Nanobody variants against a Serratia toxin

The starting design is a nanobody (VHH) with this sequence: EVQLLESGGGEVQPGGSLRLSCAASGFTFSSYSMHWYRQAPGKQREWVSTILTSGLPIYAESVKGRFTISRDNAKNTLYLQMSSLRAEDTAVYYCARSPEYSRVLDVWGQGTLVTVKP

Its target is a Serratia toxin, possibly a single domain of it: MKQTEMPAFRLTPQAQQDLLAIRHFTIEHWGQAQSRRYLEQLREVMQHLADMPEAGKAHFHDLGEEIRSFPYASHRIYYRSRPAGITVLAILHQAMVPHRHLEQQL

Backbone model:
């Protein structure tokens, strides 16, 4: 059985809410089975980013904190690197993420 | 012994296509995530695409829609179908493997050169 020192992703409360919203939307539009498959794919992508944080596009903030983003299907995953993985900050629909929304994170 | 061998590079016109192959030997191919990286002269090595053990393909933003990664576990071969090639795609292309749940790309191929003529 694999153990806890492997790279891992963690979700902020906002990212957890984003996933719940995605689940609700995809169940309504694609049905429960397809929604479950899409959420599993998102989980696989987040684990890949935990393994290879440099995969996403870098954004820099004051204070030196690096935020990256990675597009998958209809969404873009926002995250930052950690010594043992990543912290997922948000998962936003790509069509609904103009640069103003990203910068404001409302 | 674990080996990865790229092939299929060459010279192509802008807008053209190439298919790269990466033949794997010495390990259980299906148990590893497989990756393509590239390095243009004077630049850092850059991630291009990954195909997970599940078969899920993942692409860098700069190549999405133009490149297709695939794997054939029966032939122990990784592929990269490149289309709509641009001058900025000129680079040496490398395949690499990683164990599941690891940041380590522990085996790399020697690379194959792709040149897109201006």
């Amino acid at each position: 059985m694999k153990q806890t020192e492997m790279p891992a992703f963690r979700l902020t409360p906002q990212a957890q809410q984003d996933l719940l919203a995605i689940r609700h939307f995809t169940i309504e539009h694609w049905g429960q089975a397809q929604s479950r498959r899409y959420l599993e794919q998102l989980r696989e992508v987040m684990q890949h980013l935990a393994d290879m944080p440099e995969a996403g596009k870098a954004h820099f903030h004051d204070l030196g904190e690096e935020i990256r983003s990675f597009p998958y299907a209809s969404h873009r995953i926002y995250y930052r690197s950690r010594p043992a993985g990543i912290t997922v900050l948000a998962i936003l629909h790509q069509a609904m993420v103009p640069h103003r929304h990203l910068e404001q994170q409302l | 012994e674990v080996q990865l061998l790229e092939s299929g590079g060459g010279e192509v016109q802008p807008g053209g296509s190439l298919r790269l192959s990466c033949a794997a030997s010495g390990f259980t191919f299906s148990s590893y995530s497989m990756h393509w990286y590239r390095q243009a002269p004077g630049k850092q090595r850059e991630w291009v695409s990954t195909i997970l053990t599940s078969g899920l393909p993942i692409y860098a933003e700069s190549v999405k829609g133009r490149f297709t990664i695939s794997r054939d576990n029966a032939k122990n071969t990784l592929y990269l179908q490149m289309s709509s090639l641009r001058a900025e795609d000129t680079a040496v292309y490398y395949c690499a493997r990683s164990p599941e749940y690891s940041r380590v790309l522990d085996v790399w191929g020697q690379g194959t050169l792709v040149t897109v003529k201006p």

Structures and binding outcomes here are all predictions drawn from modeled interfaces, not measurements. Residues are numbered sequentially along each chain, not by an antibody scheme, and every substitution is in the binder.

The binder's CDR2 lies against a target helix. Thr50, Leu52, Leu56 and Ile58 cover the target from Gln41 to H​is48 and reach its strand residues Phe70 and Tyr72, while Ser54 hydrogen-bonds to target Glu44. In the framework, Tyr37 and Trp47 meet target Met52, and Glu61 forms a salt bridge with target Arg76. CDR3 contributes Tyr101 and Arg103.

Step 1 combines L52Y, I58W and R103F. Leu52 rests on target Glu44, and Ile58 on target Val45, His48 and Phe70. Arg103 lies against target Pro7, Asp51 and Pro53 and hydrogen-bonds to the target backbone. The variant ranks worse and is dropped. It has no reliable modeled pose, so the cause is uncertain, though phenylalanine cannot supply arginine's hydrogen bonds.

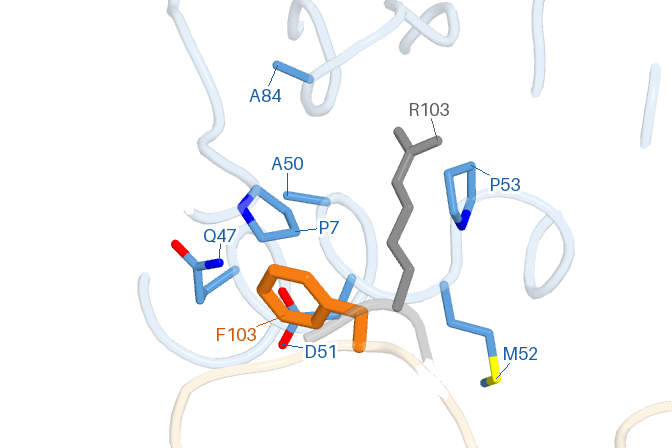
R103F is overlaid on the earlier pose near target Pro7, Asp51 and Pro53, with the old side chain gray, the new one orange and target residues blue. Dashes in these pictures mark polar contacts in a single prediction; the description keeps to bonds found in a majority of the models.

Step 2 makes F29V, S33N and Y101G. Phe29 and Ser33 in CDR1 have no lasting target contact, while Tyr101 sits against target Met6 and Gln47. Predicted binding is much tighter, and this becomes the working design. Val29 and Asn33 still make no consistent contact, and Gly101 only grazes target Asp51. Removing the bulky ring may let CDR3 settle better, but the contacts do not explain the gain, and no single substitution can be credited.

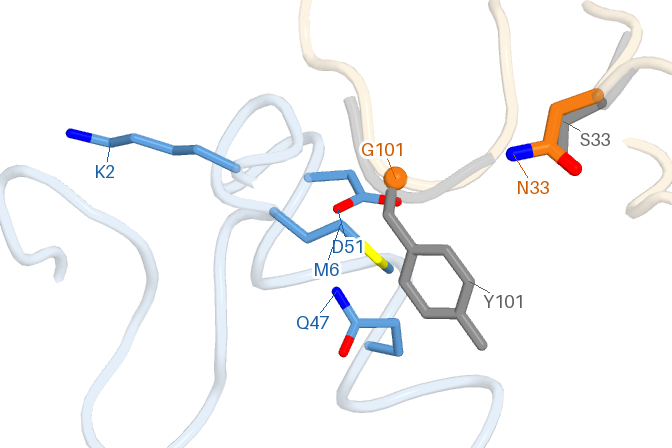
Y101G and S33N are shown with target Met6, Gln47 and Asp51.

Step 3 is N33Y, at a CDR1 position that does not engage the target steadily. It ranks far worse. Tyr33 brushes target His48 and Asp51, and binder Ile58 loses target Val45, suggesting that the ring disturbs CDR2 packing while adding little.

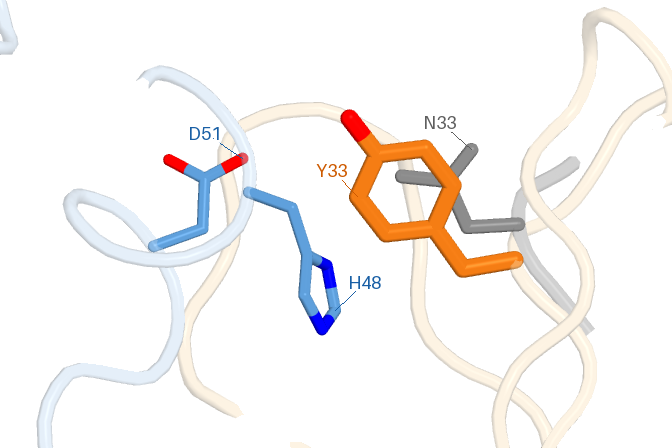
N33Y appears beside target His48 and Asp51.

Step 4, T50Q, replaces the CDR2 threonine that rests on target His48. The change is computed to be strongly unfavorable. No dependable pose emerges; perhaps the longer glutamine lacks room against the helix.

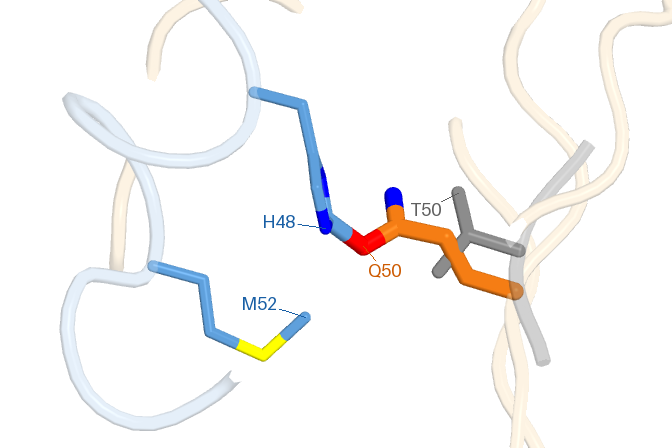
T50Q is shown with target His48 and Met52.

Step 5 makes I58Y, where isoleucine contacts target Val45, His48 and Phe70. The variant is predicted to bind much more weakly. Its placement is uncertain, but a rigid ring may fit poorly where helix and strand meet.

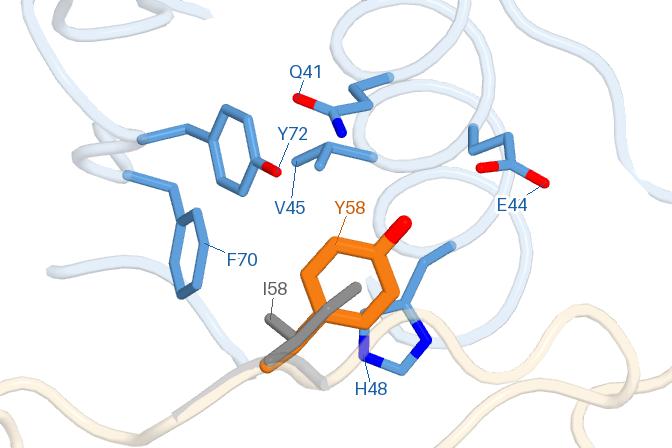
I58Y is overlaid on the earlier pose among target Val45, His48, Phe70 and Tyr72.

Step 6 combines Y59W, G101A and S102A. Tyr59 in CDR2 skims target Phe70, and Gly101 and Ser102 lightly touch target Asp51. The predicted effect is strongly negative. Trp59 still only skims Phe70, Ala101 meets target Met6, and Ala102 grazes target Pro7 and Asp51. Binder Ile58 loses target Val45, which may reflect a shift in CDR2, although the responsible substitution is unknown.

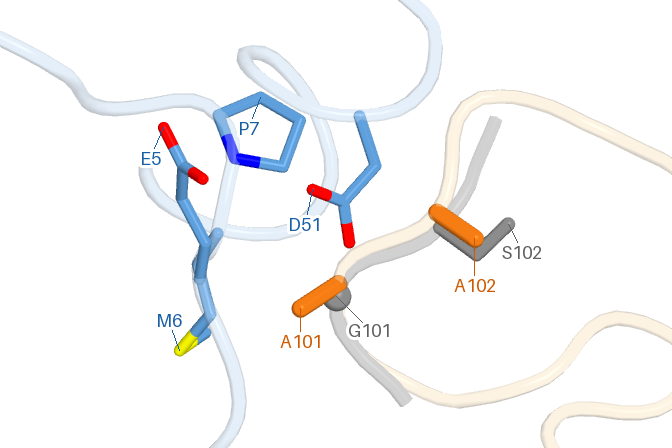
G101A and S102A appear with target Met6, Pro7 and Asp51.

Step 7 applies T50Q, S54E and L56K in CDR2. Thr50 touches target His48, Ser54 hydrogen-bonds to target Glu44, and Leu56 lies on target Gln41 and Glu44. The combination ranks far worse and yields no trustworthy pose. T50Q is already unfavorable alone, and Glu54 might also repel target Glu44.

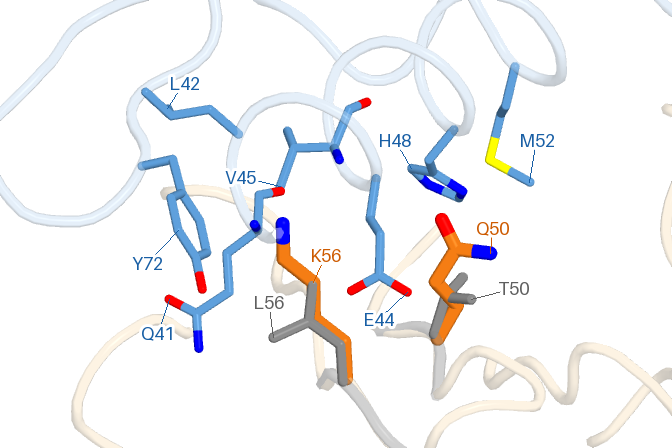
L56K and T50Q are overlaid on the earlier pose near target Gln41, Glu44, His48 and Tyr72.

Step 8 isolates L56K, replacing the leucine on target Gln41 and Glu44. Predicted binding is much weaker, and the pose is unresolved. Despite the nearby acid, lysine's charge apparently does not make up for leucine's nonpolar packing.

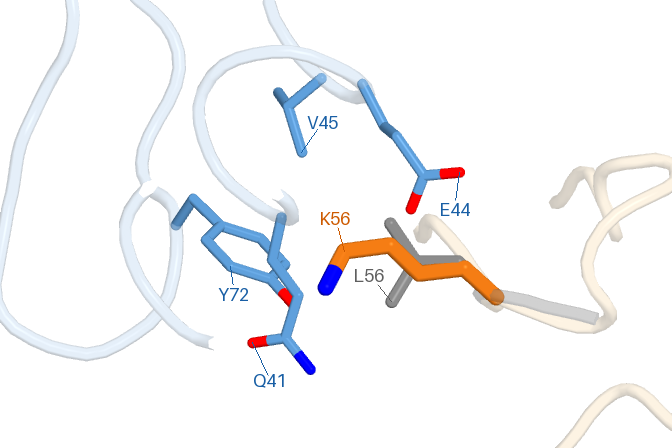
L56K is overlaid on the earlier pose beside target Gln41, Glu44, Val45 and Tyr72.

Step 9, I58L, swaps the isoleucine on target Val45, His48 and Phe70 for its isomer. It ranks better and joins the working design. Leu58 keeps His48 and Phe70 and trades Val45 for target Tyr72. Moving the branch one carbon outward probably fits this aromatic patch better without adding volume.

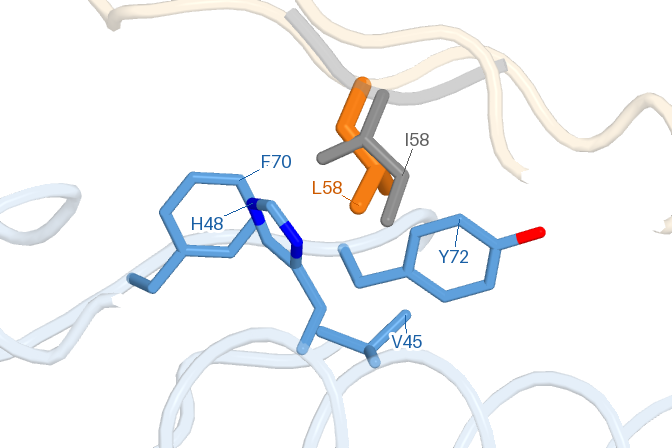
I58L is shown among target Val45, His48, Phe70 and Tyr72.

Step 10 combines L52F, L58K and G101N. Leu52 now contacts target Glu44 and His48, Leu58 occupies the aromatic patch, and Gly101 makes a backbone hydrogen bond to target Asp51. The set is computed to be highly unfavorable, with no convincing pose. Burying lysine's charge is a plausible cause, but it is not tested separately.

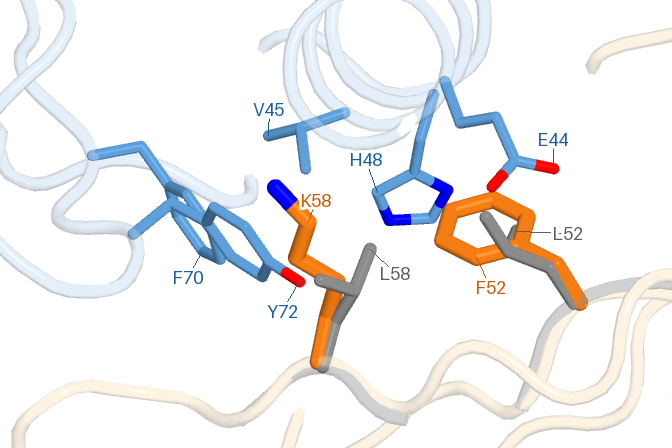
L58K and L52F are overlaid on the earlier pose with target Glu44, His48, Phe70 and Tyr72.

Step 11 makes N33Y, Y59F and R103L. Asn33 grazes target Asp51, and Tyr59 target Phe70. Arg103 lies on target Pro7, Asp51 and Pro53 and hydrogen-bonds to the backbone of target Ala50 and Gly85. The variant ranks far worse and cannot be placed reliably. N33Y alone could account for this, and losing arginine's hydrogen bonds may add to it.

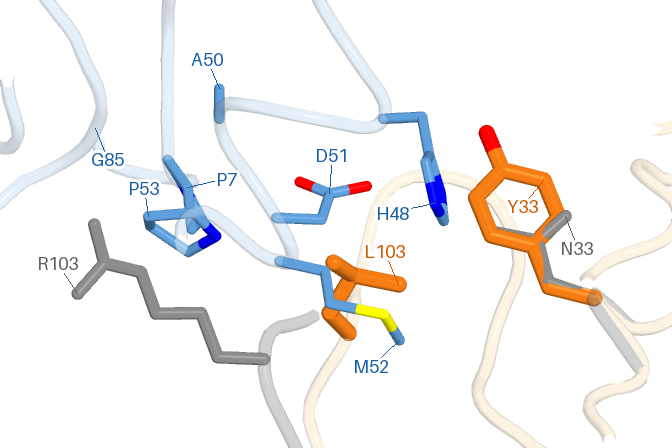
R103L and N33Y are overlaid on the earlier pose near target Pro7, Ala50, Asp51 and Gly85.

Step 12, L56V, shortens the side chain spanning target Gln41, Glu44 and Tyr72. Its predicted effect is large and negative. Val56 retains only Tyr72, although binder Leu58 picks up target Val45. Valine seems too short to reach the helix, so being nonpolar is probably not enough here.

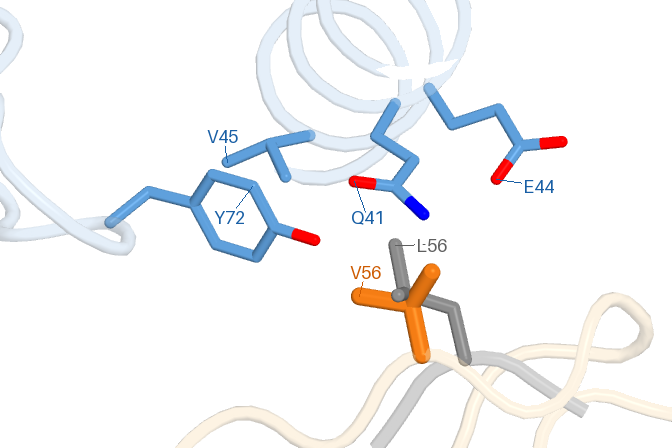
L56V appears with target Gln41, Glu44, Val45 and Tyr72.

Step 13 is L58F, at the leucine against target His48, Phe70 and Tyr72. Much weaker binding is predicted, with no settled pose. Phenylalanine lacks the hydroxyl of the tyrosine tried here, so ring size or shape is the likelier shared problem.

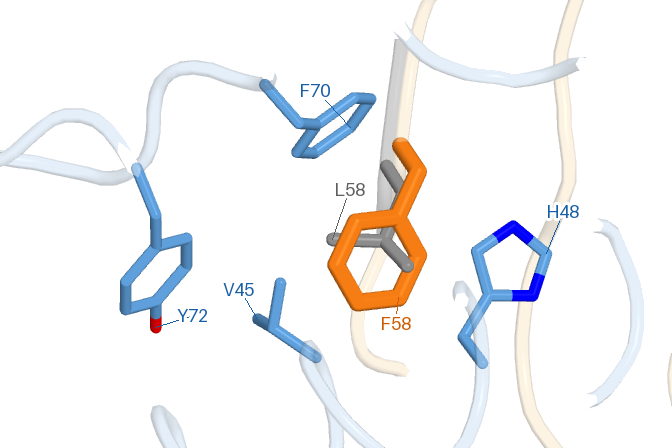
L58F is shown with target Val45, His48, Phe70 and Tyr72.

Step 14, E100R, reverses the charge of a CDR3 residue with no persistent target contact. The ranking is essentially unchanged, and the working design keeps Glu100. Arg100 does not engage the target either, which probably explains the indifference.

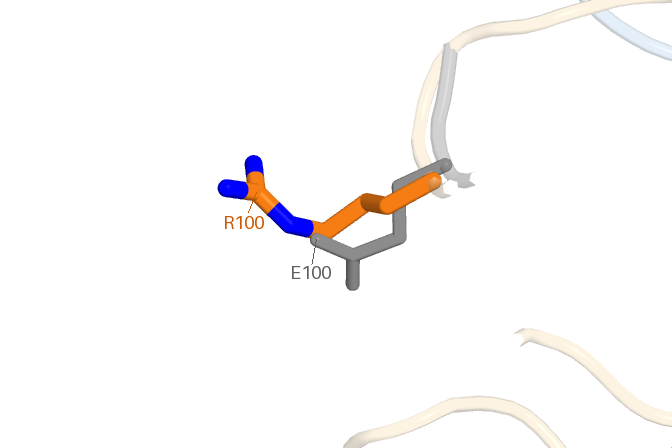
E100R is shown with no target residue close enough to draw.

Step 15 makes H35Y in CDR1, where histidine just reaches target Met52. The variant ranks about the same and is not carried forward. Tyr35 sits more fully on Met52, while binder Trp47 gains packing and binder Thr50 a hydrogen bond with target His48. The contacts do not explain why no gain follows.

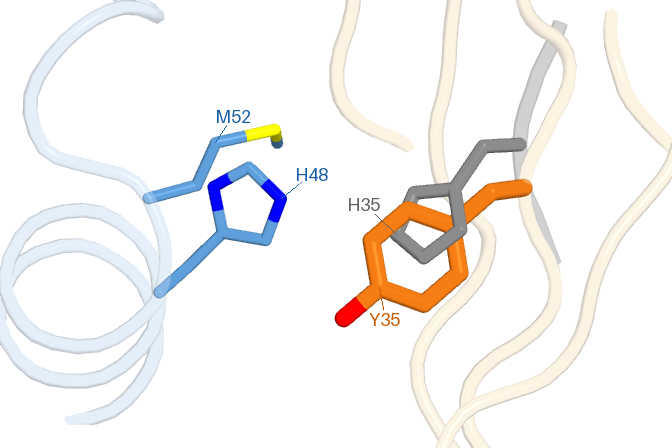
H35Y appears beside target His48 and Met52.

Step 16 combines P57I, E100R and G101N. Pro57 in CDR2 and Glu100 lack regular target contacts, and Gly101 has its backbone hydrogen bond to target Asp51. The predicted effect is neutral, so the working design stands. Ile57 and Arg100 remain unengaged, Asn101 contacts target Met6 and Gln47, and binder Tyr37 gains contact with target Met52. The new packing may offset the lost bond, and position 101 evidently need not be glycine.

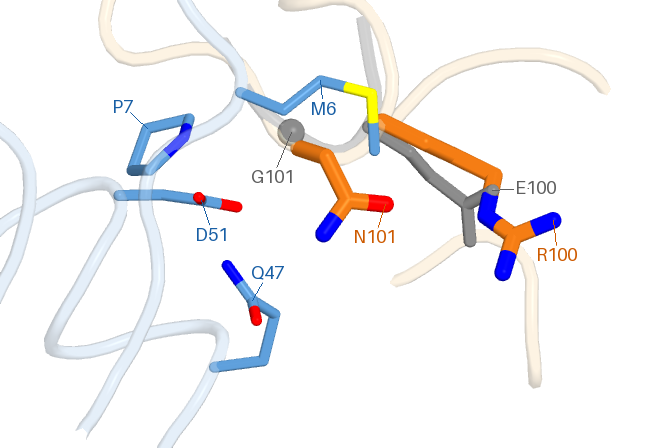
G101N and E100R are shown with target Met6, Pro7, Gln47 and Asp51.

Step 17, L52R, replaces the CDR2 leucine on target Glu44 and His48. The variant is predicted to bind more tightly and becomes the working design. Arg52 preserves that packing and adds salt bridges to target Glu44 and Asp51. Binder Tyr37 and Trp47 also gain contact with target Met52 and His48, respectively. Arginine's aliphatic stem likely stands in for leucine while its charged tip complements the acidic helix face.

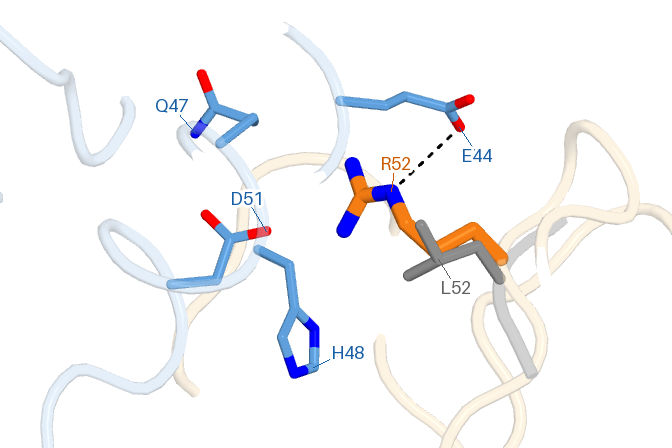
L52R is shown with target Glu44, Gln47, His48 and Asp51.

The best design overall carries F29V, S33N, L52R, I58L and Y101G. It ranks far better than the start, and its interface is modeled with confidence.

Final sequence: EVQLLESGGGEVQPGGSLRLSCAASGFTVSSYNMHWYRQAPGKQREWVSTIRTSGLPLYAESVKGRFTISRDNAKNTLYLQMSSLRAEDTAVYYCARSPEGSRVLDVWGQGTLVTVKP

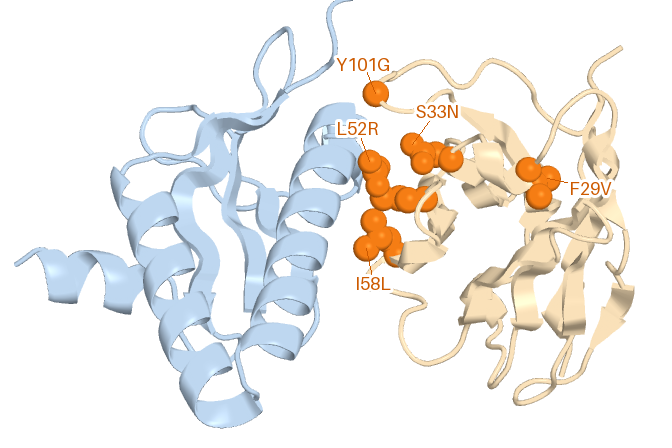
The whole final complex shows the target in pale blue, the binder in pale orange and side chains that differ from the start as orange spheres.

Against this target, the predictions favor a CDR2 that matches the helix in charge and shape. That means arginine at binder position 52 for target Glu44 and Asp51, leucine at 56 to span target Glu44 and Tyr72, leucine at 58 against target His48 and Tyr72, and compact threonine at 50. Binder Ser54 and Arg103 supply hydrogen bonds, though they are only replaced in combinations. Framework Tyr37 and Trp47 cover target Met52, and Glu61 pairs with target Arg76, with no alternatives tested. Glycine at binder position 101 belongs to the most favorable set of substitutions, and asparagine there can be tolerated.

The predictions disfavor aromatic rings at binder position 58, tyrosine at 33, glutamine at 50, and lysine or valine at 56. Positive charge is computed to help where it pairs with target acids while preserving packing, and to make little difference at position 100, off the interface.